The target is a TlpA family protein disulfide reductase from Comamonadaceae.

Target sequence: MNILNALLLTISMAFSSQAFAFPPEIGEVPGLLDKLEYVDGTPLDLATLRGKPVVLYFGADWCVPCVEKGRPTATKVARKYGPMGLEVIFVSMDDNKLRPLKAQEATALGIRIAMPKLDVCPVGKCTTGVRDVGSFGRIYTFPSAVVLDSQGVVRAKMDMGMGVLHGLEPAVQKVIGMPTIAR

Starting minibinder: EDFDDVIFDFKYLKKQILMMIEYVIDNGKPSEEFDKLLKELIDNIDTLDDKKAKEFYRELYKLMEKNR

A model of the two together, with the target as the first chain:
């Protein structure tokens, strides 16, 4: 028992050597999603989305509550508020072997999907889920979501602990009602 | 909605628990609560089932809330 317990503690101590920022505080403009890209290979750049409120939804196919509750919830929000200017981006923290499937899903849903960059997570190399999405920070829970207003400021963060994204629609309604910045 | 309406499987819970442990470590706040919880997890690792894993998930989520 002592050796097994020591191994678990060693794994925990090894994780402490990574000094990544937690996802930004409400009221901040977040850092870059520079470890992600859209599944078609185009850059994911939040600065190009200024003028639109944004939902970043973080999930994965290995995440049963994502598949059964989180993704359907975010999809309903995208369909209801997309015509009002909301941009919803699905972030699939899955192995890049799923990239062809995720490209098909993006087309079928009409919702942009991002994944870890291929040079960050080659096919077969990130099977346990990648948490580091760039200077934006780390994602520690799935499903989760971050809501940005039209100036790119974080206005809400939510995860499964408060129910599967039950606060998403109210948070979107608040940012849709905020003044849109002219081009 | 709360945990009662969400389907958890053991594969998901193991991954999610490890990520939440990493959260508590990364935020660098020493905690007697975390040490006790981690010791309890280690002591029960051989008998861990869906119900016990859900209990660990709930307790780790509380620790995350304190460190947000």
């Amino acid at each position: 028992m002592n050796i097994l317990n020591a191994l678990l503690l060693t794994i925990s101590m090894a994780f402490s050597s990574q000094a990544f920022a937690f996802p930004p505080e409400i009221g901040e403009v977040p850092g870059l999603l520079d470890k992600l890209e859209y599944v078609d290979g185009t850059p994911l750049d939040l600065a190009t989305l200024r003028g639109k409120p944004v939902v970043l939804y973080f999930g994965a196919d290995w995440c049963v509550p994502c598949v059964e509750k989180g993704r359907p919830t975010a999809t309903k929000v995208a369909r209801k508020y997309g015509p009002m200017g909301l941009e919803v981006i699905f972030v699939s923290m899955d192995d890049n072997k799923l990239r062809p499937l995720k490209a098909q899903e993006a087309t079928a849903l009409g919702i942009r999907i991002a994944m870890p960059k291929l040079d960050v997570c080659p096919v077969g190399k990130c099977t346990t889920g990648v948490r580091d999405v760039g200077s934006f920070g780390r994602i520690y829970t799935f499903p989760s979501a971050v809501v940005l207003d039209s100036q790119g400021v974080v206005r809400a963060k939510m995860d499964m602990g408060m129910g599967v994204l039950h606060g998403l629609e109210p948070a979107v309604q608040k940012v849709i009602g905020m003044p849109t910045i002219a081009r | 909605e709360d945990f009662d309406d969400v389907i958890f499987d053991f594969k998901y819970l193991k991954k999610q628990i490890l990520m939440m442990i990493e959260y508590v470590i990364d935020n660098g706040k020493p905690s007697e609560e975390f040490d006790k919880l981690l010791k309890e997890l280690i002591d029960n690792i051989d008998t861990l089932d869906d119900k016990k894993a859900k209990e660990f998930y709930r307790e780790l989520y509380k620790l995350m809330e304190k460190n947000r």

All structures and binding outcomes here are computed rather than measured.

The first mutant combines I7P, E22Q and N67G. The binder's Ile7 rests on target Val64 and Glu68, its Glu22 forms salt bridges with target Arg131 and Arg138, and its Asn67 has no steady contact. This mutant is predicted to bind less tightly than the parent, the best design so far, and is set aside. Pro7 adds contacts with target Pro65 and Lys69, but neutral Gln22 loses both salt bridges, the likeliest cost.

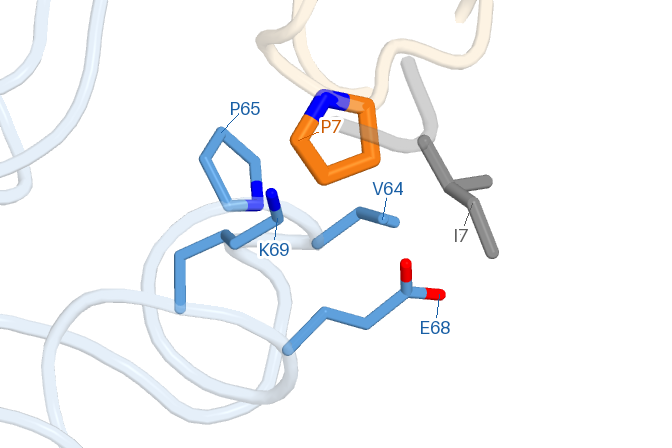
I7P beside target Val64, Pro65, Glu68 and Lys69, with the old side chain gray, the new one orange and target residues blue. In every panel, a dashed line is a polar contact in that particular model; the text counts only contacts that most of the models share.

The next mutant joins I7P to K11S, E32D and D50E. Of these binder residues, only Ile7 steadily touches the target. The prediction is affinity-enhancing, and this becomes the parent. Pro7 again spans target Val64, Pro65, Glu68 and Lys69, while the other new residues make no steady contact. Proline may stiffen its loop against this helical patch, though the four changes share the credit.

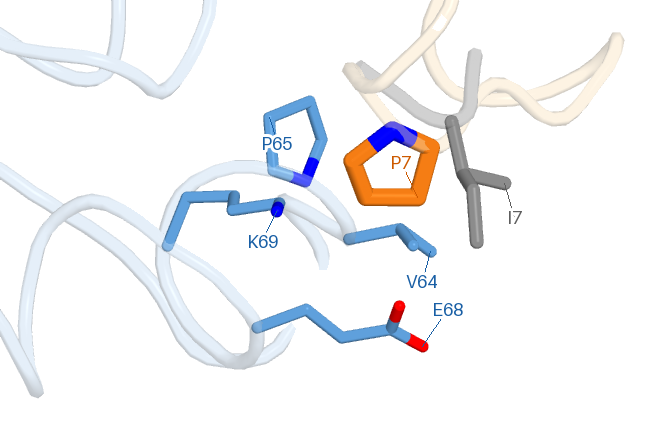
I7P with target Val64, Pro65, Glu68 and Lys69.

Now come P7I, F8I, I45K and E65M. The binder's Pro7 covers that patch, Phe8 has no steady partner, Ile45 lies against target Ile3 and Leu4, and Glu65 grazes target Met160. With these changes, the binder is expected to grip more loosely, so the parent stays. Ile7 gives up target Pro65 and Lys69, and Lys45 loses target Ile3. Both the reduced packing and a charge beside hydrophobic residues could contribute.

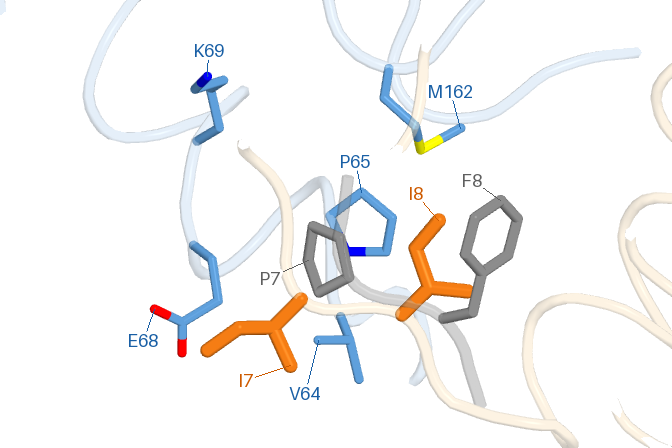
P7I and F8I near target Val64, Pro65, Glu68, Lys69 and Met162.

Another mutant carries I42P, E65M and R68Y. The binder's Ile42 contacts target Leu4 and Leu7, Glu65 skims target Met160, and Arg68 pairs with target Asp159. The bottom line is much poorer predicted binding, with no reliable complex. Proline may disrupt the binder's second helix, and tyrosine cannot replace a salt bridge, but these effects cannot be separated.

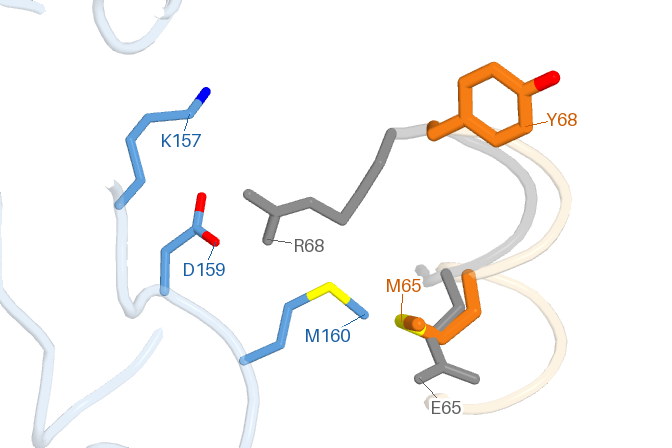
E65M and R68Y overlaid on the parent's pose, with target Lys157, Asp159 and Met160.

E22Q is then tried alone. In the parent, Glu22 sits in the first helix, bridging target Arg131 and Arg138 and touching target Thr10 and Tyr140. Think of this change as a predicted downgrade. The binder shifts, and Gln22 contacts only target Val130. Glutamine is nearly the same size as glutamate, so the missing negative charge probably explains the loss.

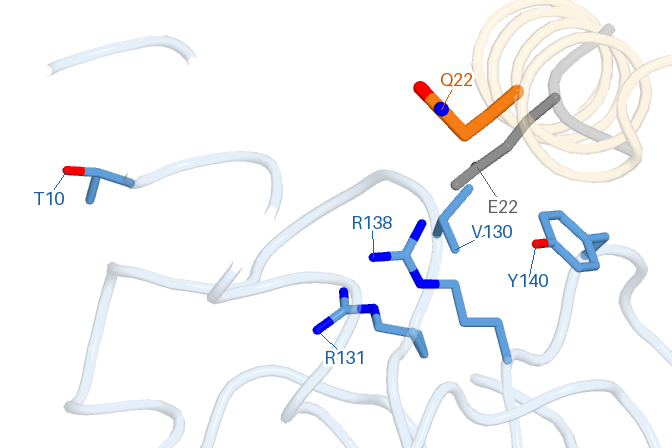
E22Q with target Thr10, Val130, Arg131, Arg138 and Tyr140.

K52I replaces a lysine in the binder's third helix that has no steady target contact. The computed outcome is a large loss, and no dependable binding pose emerges. The interface contacts do not explain this.

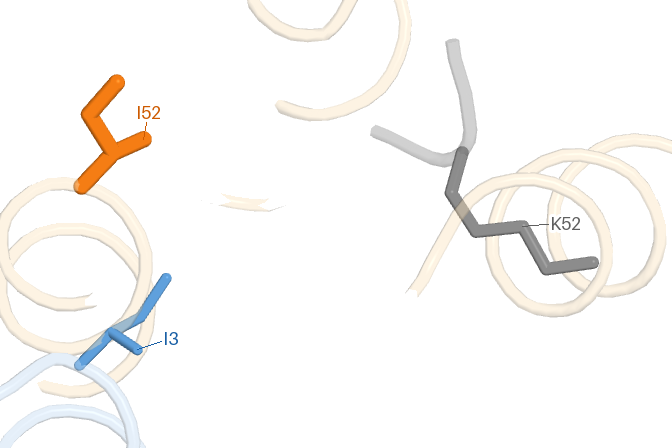
K52I overlaid on the parent's pose, with target Ile3.

D5L, E22S and I25E are made together. The binder's Asp5 brushes target Lys69, Glu22 holds the two target arginines, and Ile25 nestles against target Ile11 and Ala14. The mutant is predicted to bind far less tightly than the parent and cannot be placed with confidence. Serine removes the charge at position 22, while glutamate brings one to a hydrophobic patch, and either could be costly.

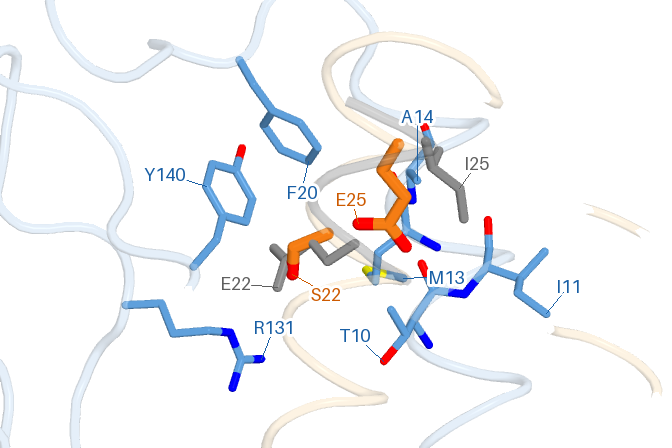
E22S and I25E overlaid on the parent's pose, with target Thr10, Ile11, Met13, Ala14, Phe20, Arg131 and Tyr140.

The following mutant has D5S, E22H and L41F. Alongside the binder's Asp5 and Glu22, it alters Leu41, which leans on target Leu7. It is predicted to be strongly affinity-reducing, with its placement uncertain. Histidine offers the arginines no negative charge, and the larger phenylalanine may also crowd its surroundings.

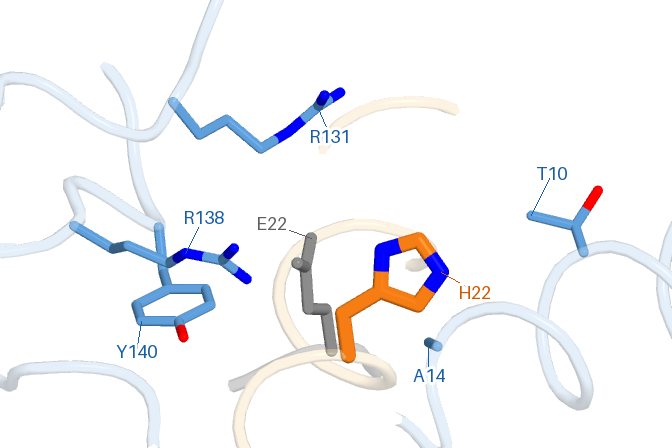
E22H with target Thr10, Ala14, Arg131, Arg138 and Tyr140.

M19D changes a methionine in the binder's first helix that lies among target Trp62, Arg131, Tyr140 and Phe142. Once it is made, the modelled grip is far looser, and no convincing complex forms. Flexible, nonpolar methionine suits this largely aromatic pocket. Aspartate is probably too short to fill it and too costly to strip of water, even with an arginine nearby.

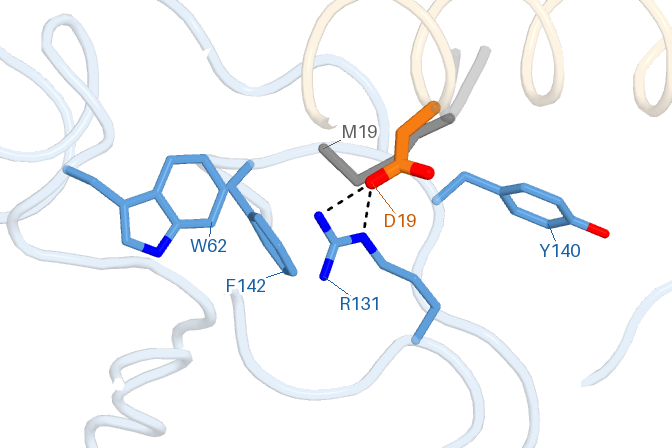
M19D with target Trp62, Arg131, Tyr140 and Phe142.

Next are E1H, D26S and E65N. The binder's Glu1 and Glu65 make little or no contact, whereas Asp26 forms a salt bridge with target Arg138 and a hydrogen bond with target Tyr140. Predicted binding is much poorer, with no trustworthy pose. Losing the Asp26 carboxylate is the most plausible cause, although it is not tested alone.

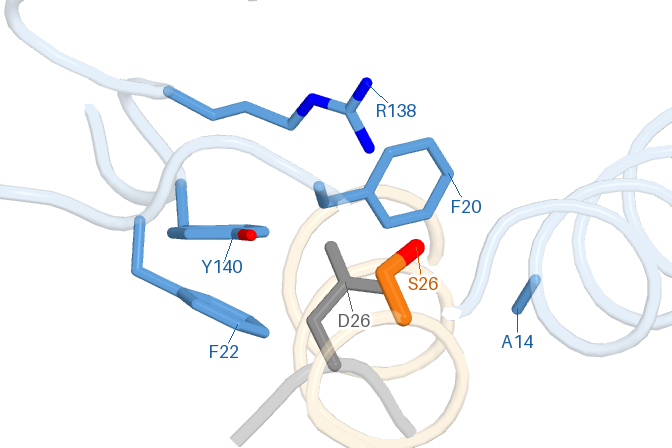
D26S overlaid on the parent's pose, with target Ala14, Phe20, Phe22, Arg138 and Tyr140.

P7I, F8V and E22L replace the binder's proline on the Val64 to Lys69 patch of the target, its disengaged Phe8 and its arginine-paired Glu22. This set is a steep predicted downgrade, leaving the arrangement of the complex unresolved. Leucine cannot form salt bridges, and undoing the proline may add to the damage.

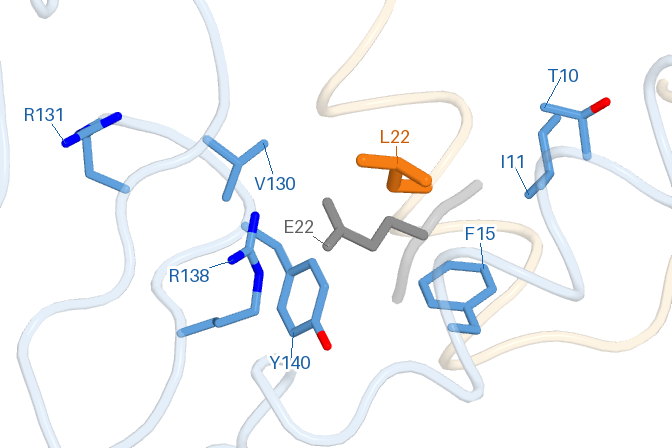
E22L with target Thr10, Ile11, Phe15, Val130, Arg131, Arg138 and Tyr140.

D2N, F8M and N67G alter three binder residues without steady target contacts. The computed outcome is an improvement, making this the new parent. Met8 reaches target Met162, while Asn2 and Gly67 show no steady contact. A pliable methionine may fit here more easily than a rigid ring, but no mutant isolates its contribution.

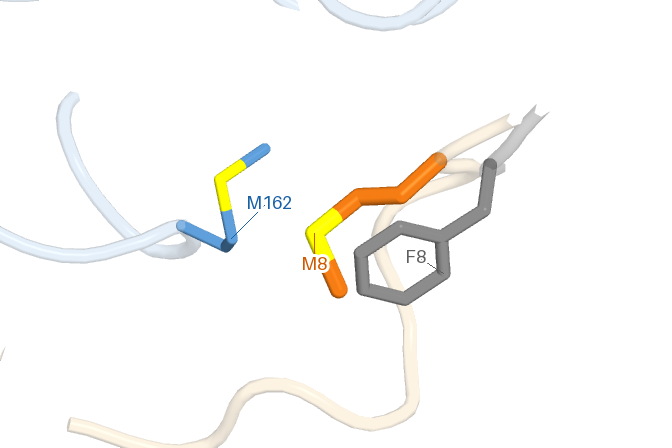
F8M with target Met162.

Y57F removes a hydroxyl in the binder's third helix, where Tyr57 only grazes target Gly161 and Met162. The mutant is predicted to bind more tightly and takes over as parent. Phe57 settles against target Met160, as does the binder's Phe3, and the binder's Val6 gains target Val164. A ring without a polar tip probably fits this hydrophobic surface better.

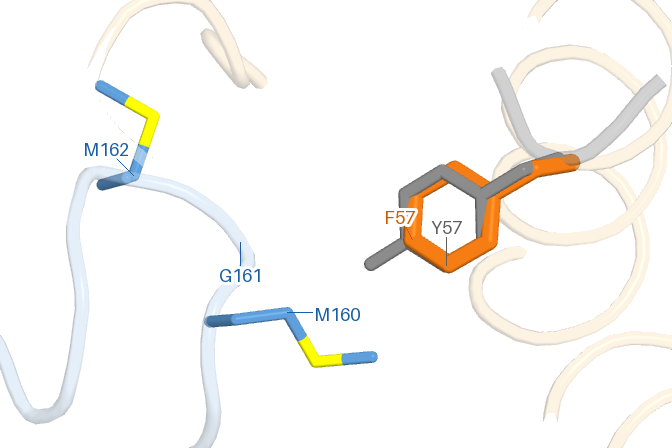
Y57F with target Met160, Gly161 and Met162.

Another combination is N2M, Y23M, I45F and Y61H. In this parent, Asn2 makes a backbone hydrogen bond with target Gly161, Tyr23 touches target Tyr140, and Ile45 meets target Ile3 and Leu4. The binder's Tyr61 hydrogen-bonds to target Asp159 and covers target Met160 and Gly161. The prediction is strongly affinity-reducing. The pose moves, Met2 loses the backbone bond, Phe45 disengages, and His61 trades the tyrosine's contacts for a hydrogen bond to the backbone of target Met160. New contacts from Met23 to target Phe20 and Phe22 apparently cannot compensate.

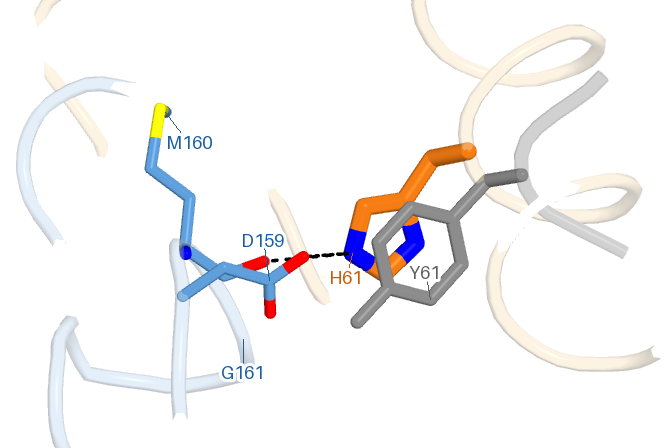
Y61H with target Asp159, Met160 and Gly161.

E22D shortens the binder's acidic side chain that bridges target Arg131 and Arg138. With it, the binder is expected to grip about as tightly as the parent, which is retained. Asp22 loses target Arg138 but keeps the Arg131 salt bridge and the Tyr140 contact. Charge seems to matter more here than length.

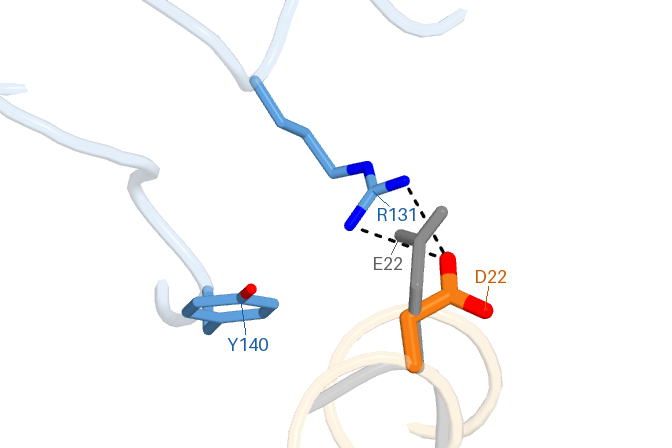
E22D with target Arg131 and Tyr140, the parent overlaid on the mutant's pose.

The best design is therefore the Y57F mutant, which also carries D2N, I7P, F8M, K11S, E32D, D50E and N67G. It has a confidently modelled interface and is predicted to bind far better than the start.

Final sequence: ENFDDVPMDFSYLKKQILMMIEYVIDNGKPSDEFDKLLKELIDNIDTLDEKKAKEFFRELYKLMEKGR

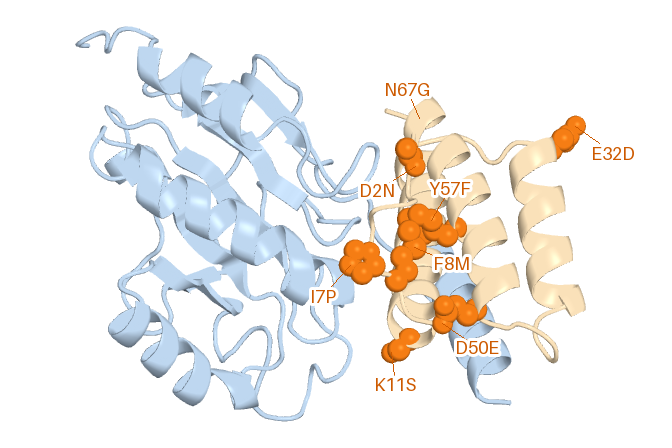
The final complex, with the target pale blue, the binder pale orange and side chains that differ from the start as orange spheres.

The predictions favor a binder whose first helix places nonpolar Met19 among the target's aromatic rings and an acid at position 22 against target Arg131. On the same helix, the binder's Tyr12 and Gln16 hydrogen-bond to the target backbone, though neither is varied. Single changes also support phenylalanine over tyrosine at binder position 57, beside target Met160, and keeping the binder's Lys52, for reasons unknown.

Combined changes suggest, less firmly, proline at binder position 7, Asp26 facing target Arg138, Tyr61 and Arg68 facing target Asp159, and aliphatic residues at binder positions 25, 41, 42 and 45 along the target's N-terminal helix. The predictions argue against neutralizing the binder's acids at 22 and 26, putting charges on hydrophobic contacts, or introducing proline within the binder's second helix.